Nanobody design against PhnH

The target is the carbon-phosphorus lyase subunit PhnH from Hypericibacter.

Target sequence: MIELGNVAKASSSANRGVLAPGLPDPVEDAQRIFRCALTALSEPGRILQLPVTLRSTCQQLGNATGPAALGLLLALADGDTPVWLDRQASGIATFLAFHTGAPIAGEPMAARFALVADAATAPRLADFDGGSVDHPDRSATLIIEASRLASGGPIGFSGPGIPTRRFLAIDGLPEGFVADWTLNHARFPCGVDVLVTCGDRLVGLPRSTALELSCT

Starting nanobody (VHH), numbered sequentially along the chain: QVQLVESGGGLVQAGGSLRLSCAASGRIDDDYVMGWFRQAPGKEREFVAAIAWSDGSTYYADSVKGRFTISRDNAKNTVYLQMNSLKPEDTAVYYCAAWNLFAALRPRGKSSSYWGQGTQVTVSS

This is the structural model for those sequences.
Amino acid sequence: MIELGNVAKASSSANRGVLAPGLPDPVEDAQRIFRCALTALSEPGRILQLPVTLRSTCQQLGNATGPAALGLLLALADGDTPVWLDRQASGIATFLAFHTGAPIAGEPMAARFALVADAATAPRLADFDGGSVDHPDRSATLIIEASRLASGGPIGFSGPGIPTRRFLAIDGLPEGFVADWTLNHARFPCGVDVLVTCGDRLVGLPRSTALELSCT
Amino acid sequence: QVQLVESGGGLVQAGGSLRLSCAASGRIDDDYVMGWFRQAPGKEREFVAAIAWSDGSTYYADSVKGRFTISRDNAKNTVYLQMNSLKPEDTAVYYCAAWNLFAALRPRGKSSSYWGQGTQVTVSS
């Protein structure tokens, strides 16, 4: 029996690997997302809305990642920025490489961007490249998908860009994240930065921001 | 595209004060931070203090907190490091630097950091 169905399947599968659209208007949408990310990092703890709709693209990719995480990578990654994807997000690797030219990093230390979609298997922050004293800006930026992101709650944000404190509820962070962040924050000017995403929303957590859990 | 020129280094007795200046010769984008590093003989370069260009937020190493103050004058494209209560351990070459505060947003095709030539600070006992 000849594999006519196999040939058709293979041809169809190869075509579907590049059919999902990237940013609807790549130049303008990338600029919108860049400004959104700048605001998120400059005003840490402020919840922002991704300024581009990517729900249909996320569905075509099997919902391996949410629209804010995907939009950030589409806008910010390029051929000079290797991207590490955890196992849960690995299904977007071909799509991401096609639209951004970004290499896929084989280990956390090689990444300039990382997508942590599954908190249970998240590497520690120190497993990523925190830069050096001579080049603190050659460091990784982690996108961590959360299951809930809301104003008010037990996680206090303080530091530059925050008038006093901002409080958030963030569910789905890696276990022990606030303690791990305290070690990262202490490395300033070295360390990693984080963008926490939930659906089409995001919040910035740059290395200059202190986190504090309220008791209660 | 940006050149940094330090001034104000010198010899001072312990307990004394000194003010360093660093003038930038070009435009500094809002997402940059400017600051100071130092390197004592035989030691690695270490962070001292920094100030964000956009909003004036300041950062200090623990070893200088409370003794050193960083400030800026946007009109003169200049940052200052006021060093009080100086100790012999503060003896080093002090370097001015500017770098992008957020790695994710670092401009492509531009230098990622700029460094001055350094100015000597010597604190005698």

All structures and binding effects here are computed predictions, not experimental measurements.

Design 1. The predicted effect of Y59V on binding, judged against the starting nanobody as the reference, is a reduction. In the binder's CDR2, Y59 lies against target P160, F188 and S208, whereas valine reaches only F188. Binder D55 gains a hydrogen bond to the backbone of target G161, but this apparently cannot make up for losing the broad aromatic ring. The reference is unchanged.

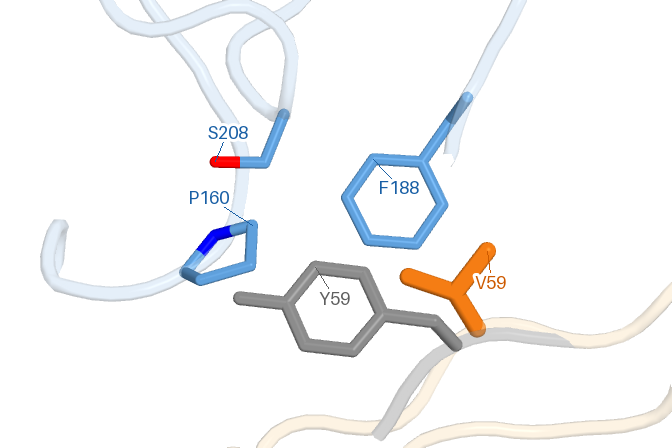
Y59V, with the old side chain in gray, the new one in orange, and target P160, F188 and S208 in blue. Each close-up shows one of several predicted models, with close polar atoms joined by dashes; the text goes by what most predictions agree on, which may be fewer bonds.

Design 2. S57M+Y59F+A104R+S112Y, compared with the reference, produces much looser predicted binding. In CDR2, M57 and F59 preserve the old contacts, while Y112 in CDR3 makes no lasting one. Binder A104 fits against target F113 and T141, but arginine loses both and sits beside the positively charged target R112. The binder shifts, and its L105 loses target L38. Bulk and repulsion at 104 are plausible causes, though the four substitutions are not separated.

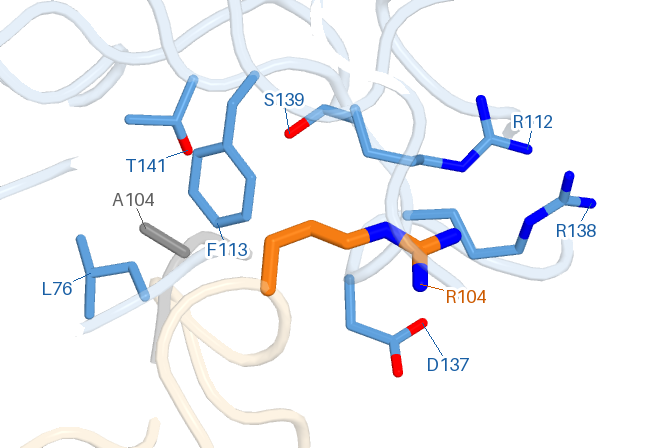
A104R among target residues including R112, F113, D137 and T141.

Design 3. If the binder undergoes L105Q, its complex with the target is expected to form far less readily. This CDR3 leucine nestles among target F34, A37, L38, L41 and L76, a hydrophobic patch built from helices. Glutamine retains only F34, probably because its polar amide is a poor match for these side chains. The salt bridge from binder R108 to target D78 also disappears. Leucine stays.

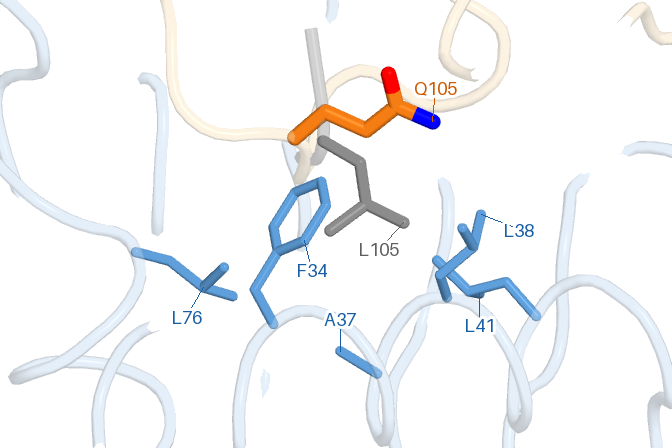
L105Q with target F34, A37, L38, L41 and L76.

Design 4. The computed effect of A52F on binding, judged against the reference, is an improvement. Alanine at this CDR2 position has no persistent contact, while phenylalanine reaches target P160, F188 and S208. The ring likely fills vacant space against these loops, where proline and phenylalanine offer good surfaces for an aromatic partner. Binder A50 also meets target F188, and binder D55 hydrogen-bonds to the backbone of target G161. This design becomes the reference.

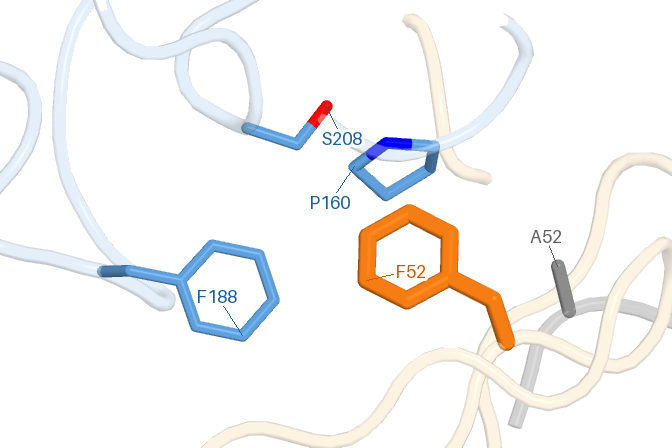
A52F with target P160, F188 and S208.

Design 5. F52V+W53L+N100G+A103F gives much looser modelled binding than the reference. Valine at 52 keeps target P160 but gives up F188 and S208. In CDR3, F103 extends the alanine's contact with target D137 to P136 and R207. Binder positions 53 and 100 have little or no contact in either form, although glycine could make CDR3 more flexible. Losing the ring at 52 may contribute, but its share is unknown.

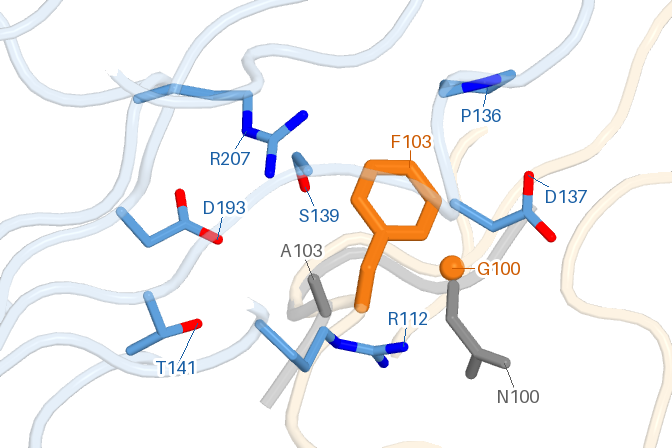
A103F and N100G with target residues including P136, D137 and R207.

Design 6. With V33A+F52A+W53L+A103P, the complex is predicted to form less readily. Returning to alanine at 52 removes that position's contacts with target P160, F188 and S208. Proline at 103 rests against target D137 as alanine does, and binder positions 33 and 53 remain out of steady contact. The missing phenylalanine is the most visible loss and a likely explanation. The reference still carries A52F alone.

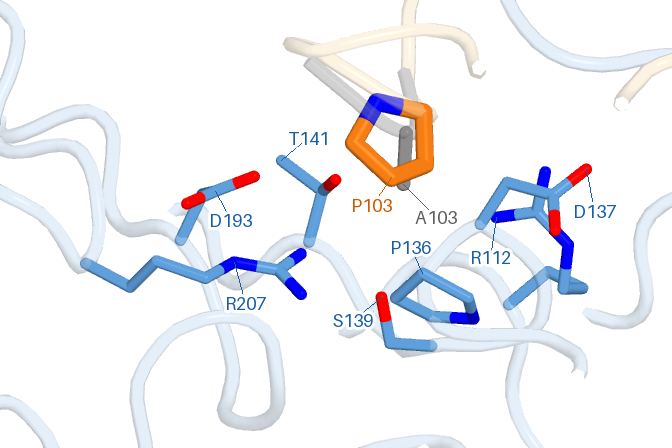
A103P with target residues including P136, D137 and S139.

Design 7. The predicted effect of D31N+V33A+S54R+S112Y on binding is an improvement over the reference. In CDR2, S54 has no stable partner, whereas R54 hydrogen-bonds to target S42 and forms a salt bridge with target E43, lying against both. In CDR1, N31 newly touches target L38, while A33 makes no steady contact. Y112 stays against target D137 but lacks the serine's hydrogen bond. Elsewhere, binder R106 gains a salt bridge with target D78, and a few nonpolar contacts are lost. A long, positive side chain suits the acidic E43, but no design isolates its contribution. All four substitutions enter the reference.

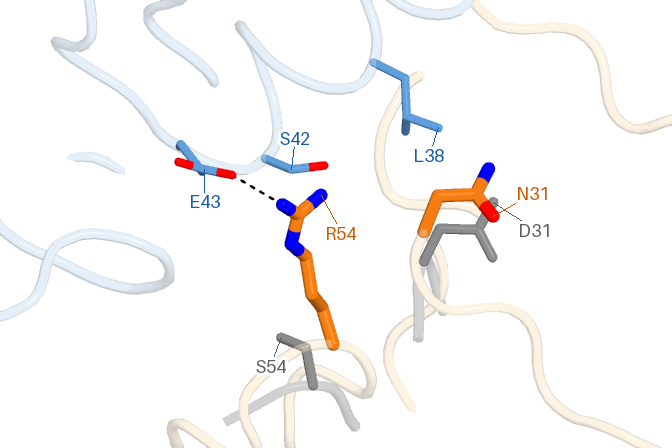
S54R and D31N with target L38, S42 and E43.

Design 8. Y59D+L101E+F102H+A104Y produces much looser predicted binding than the reference. The binder cannot be placed reliably on the target, so its new contacts are unknown. In the reference, Y59 touches target H185 and F188, F102 covers target L38, L41, S42 and P206, and A104 fits against target F113 and T141. Binder L101 grazes target D193 and R207. Adding charge, polarity and bulk at these largely nonpolar contacts could disrupt several at once.

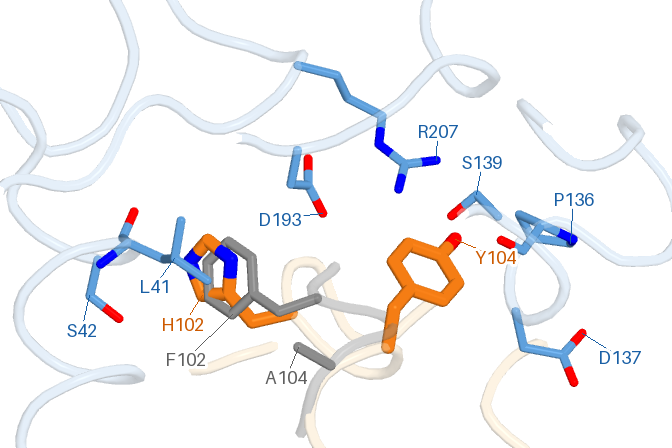
F102H and A104Y with target residues including L41, S42, D137 and R207.

Design 9. If the binder takes on A50W+W99N+F102L+R106M, the complex is expected to form far less readily. W50 makes fuller contact with target F188, but N99 loses the tryptophan's hold on target P189. L102 retains target L38 and L41 without reaching S42 or P206, and M106 trades the salt bridge with target D78 for contact with F34. The binder shifts, breaking the bridge between its R54 and target E43. The combined losses in CDR3 probably outweigh the added contacts.

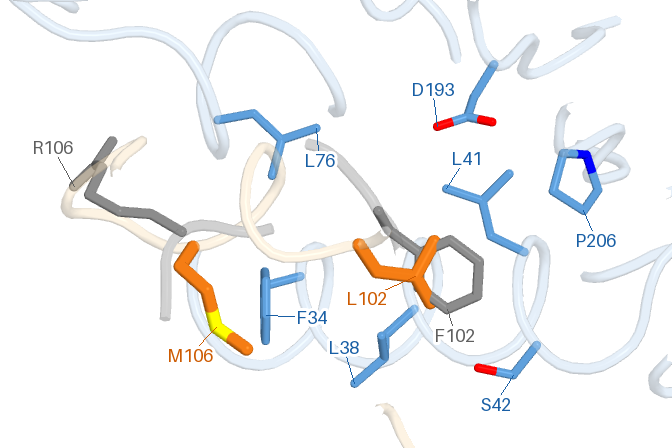
F102L and R106M with target residues including F34, L38, L41, S42 and P206.

Design 10. The modelled effect of P107R on binding, judged against the reference, is neutral. Proline at this CDR3 position has no lasting contact, while arginine reaches target F34. Binder R45 regains target V133, but binder L105 loses target L76, and R54 loses its hydrogen bond to target S42. Gains and losses may cancel, and the reference keeps proline.

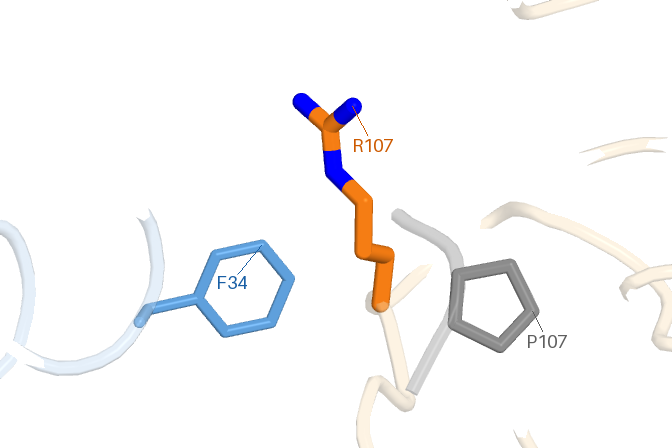
P107R with target F34.

Design 11. S111E, compared with the reference, produces looser predicted binding. Neither side chain at this CDR3 position steadily touches the target, so direct contacts do not explain the result. Losses elsewhere include the salt bridge from binder R106 to target D78 and the hydrogen bond from binder R54 to target S42. The added negative charge might disturb the arginine-bearing loop.

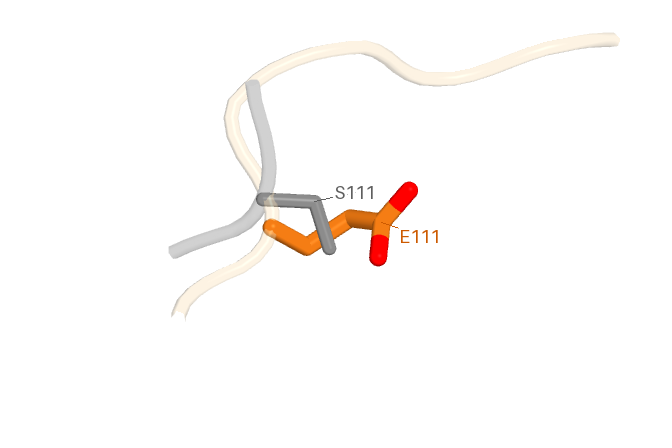
S111E, with no target residue near enough to be drawn.

Design 12. With A103P alone, the complex is predicted to form about as readily as that of the reference. Both side chains only brush target P136, D137, S139, D193 and R207, and proline also skims R112. CDR3 seems to accommodate the more rigid residue without benefit, which suggests that the loss in design 6 comes from its other substitutions. Alanine is retained.

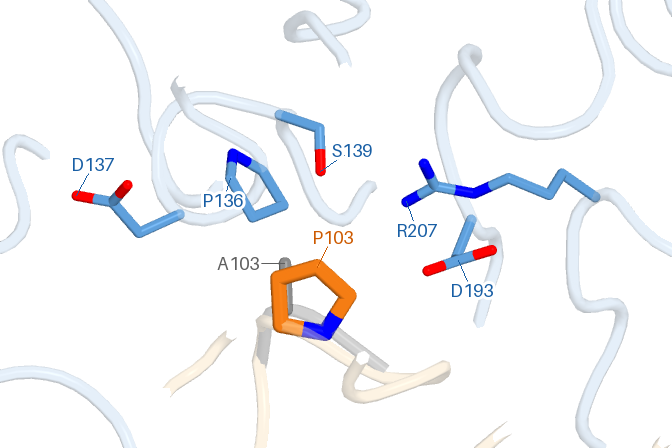
A103P with target P136, D137, S139, D193 and R207.

Design 13. The computed effect of N100L on binding is neutral. Leucine settles against target P136 and D137, where asparagine has no steady contact. Binder S57 gains a hydrogen bond to the backbone of target G161, while binder R54 lies less closely against target E43. A hydrophobic side chain may gain little on a partly charged surface, and the substitution is not carried forward.

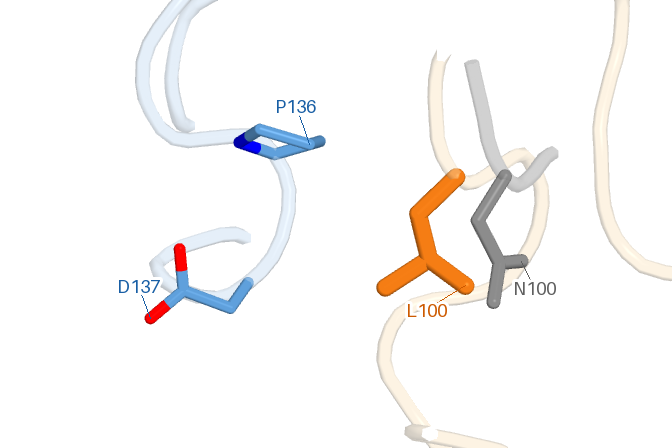
N100L with target P136 and D137.

Design 14. F52A on its own gives looser modelled binding than the reference. Position 52 again loses target P160, F188 and S208. Nearby, binder Y59 exchanges target H185 for S208, binder S57 takes over D55's hydrogen bond to target G161, and binder R54 loses its hydrogen bond to target S42. This reversal of design 4 supports the inference that the ring fills space its neighbors cannot fully cover.

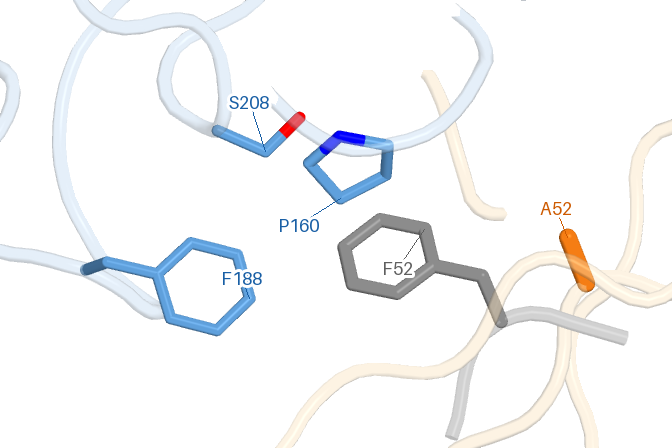
F52A with target P160, F188 and S208.

Design 15. If the binder undergoes F52N, the complex is expected to form far less readily. Like alanine, asparagine keeps none of the ring's contacts. In addition, binder R106 loses its salt bridge with target D78 and approaches the like-charged target R112. The penalty exceeds that for the smaller alanine, so size is unlikely to be the whole reason, and a polar amide may be unwelcome near target P160 and F188. F52 stays.

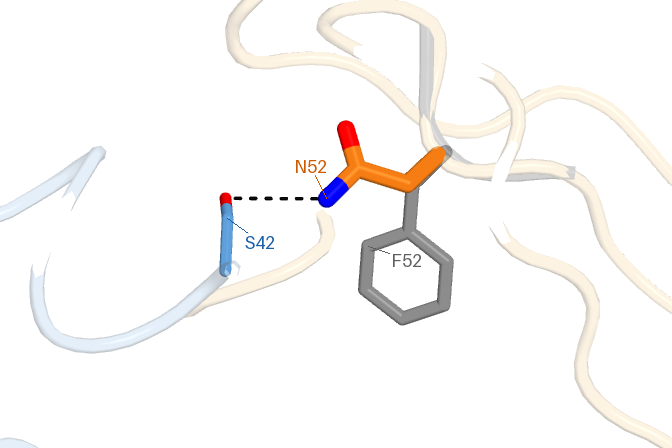
F52N with target S42, the old binder overlaid on the new pose.

Design 16. F52M+S57L+Y59L+F102T, compared with the reference, produces much looser predicted binding. In CDR2, M52 keeps target P160 and F188 but loses S208, L57 adds target G159, and L59 loses target H185. In CDR3, T102 retains only target L38, and binder A104 comes away from target F113 and T141. Removing three aromatic rings probably thins the contact made by both loops, with no single substitution shown to be responsible.

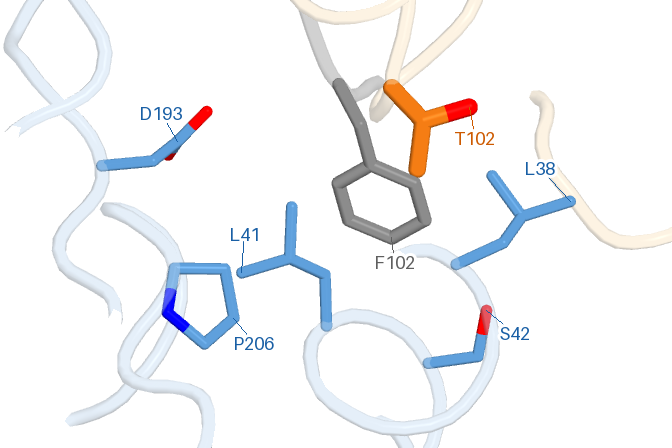
F102T with target L38, L41, S42, D193 and P206.

Design 17. The predicted effect of D55Y+W99L+R106V+Y112H on binding, judged against the reference, is a reduction. The hydrogen bond from position 55 moves from the backbone of target G161 to that of S42, and binder R54 loses S42 and its close fit against target E43. Tyrosine may therefore compete with the arginine. L99 touches target P136 instead of P189, V106 cannot form the salt bridge with target D78, and H112 only grazes target D137. Any of these changes could contribute, and none is kept.

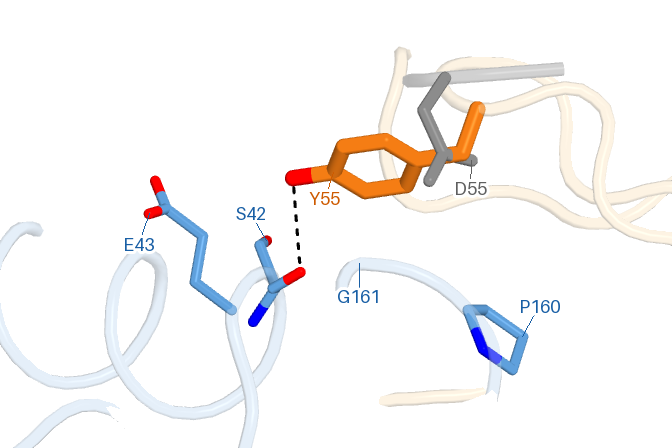
D55Y with target S42, E43, P160 and G161.

The best overall is design 7, which carries D31N+V33A+A52F+S54R+S112Y relative to the start. Its predicted binding is far better than that of the starting nanobody, and its interface is modelled with confidence.

Final sequence: QVQLVESGGGLVQAGGSLRLSCAASGRIDDNYAMGWFRQAPGKEREFVAAIFWRDGSTYYADSVKGRFTISRDNAKNTVYLQMNSLKPEDTAVYYCAAWNLFAALRPRGKSYSYWGQGTQVTVSS

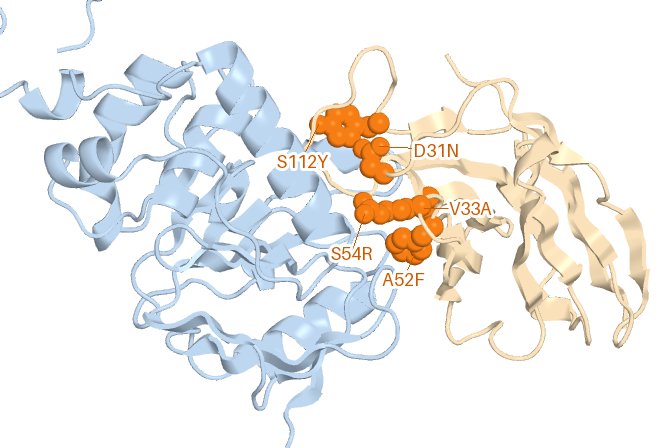
The whole final complex, with the target in pale blue, the binder in pale orange, and side chains that differ from the start as orange spheres.

The predictions favor a binder that covers two largely nonpolar areas of PhnH. On the helical patch around target L38 and L41, CDR3 calls for a hydrophobic side chain such as L105 and probably the ring of F102, with a small A104 alongside against target F113 and T141. On the loops around target P160 and F188, CDR2 does best with aromatic F52 and Y59. Binder F37, F47 and W99 extend that cover to target P189. Single substitutions support the preferences at 52, 59 and 105, while those at 99, 102 and 104 rest on combined changes.

Around these areas, the favored design pairs binder R54 with target E43, R106 with target D78 and framework R45 with target D134, although no substitution tests these bridges individually. The predictions disfavor polar amides at binder positions 52 and 105, smaller side chains at 52 and 59, glutamate at 111 and, less certainly, bulk at 104. Extra contact from leucine at 100 or arginine at 107 brings no predicted gain.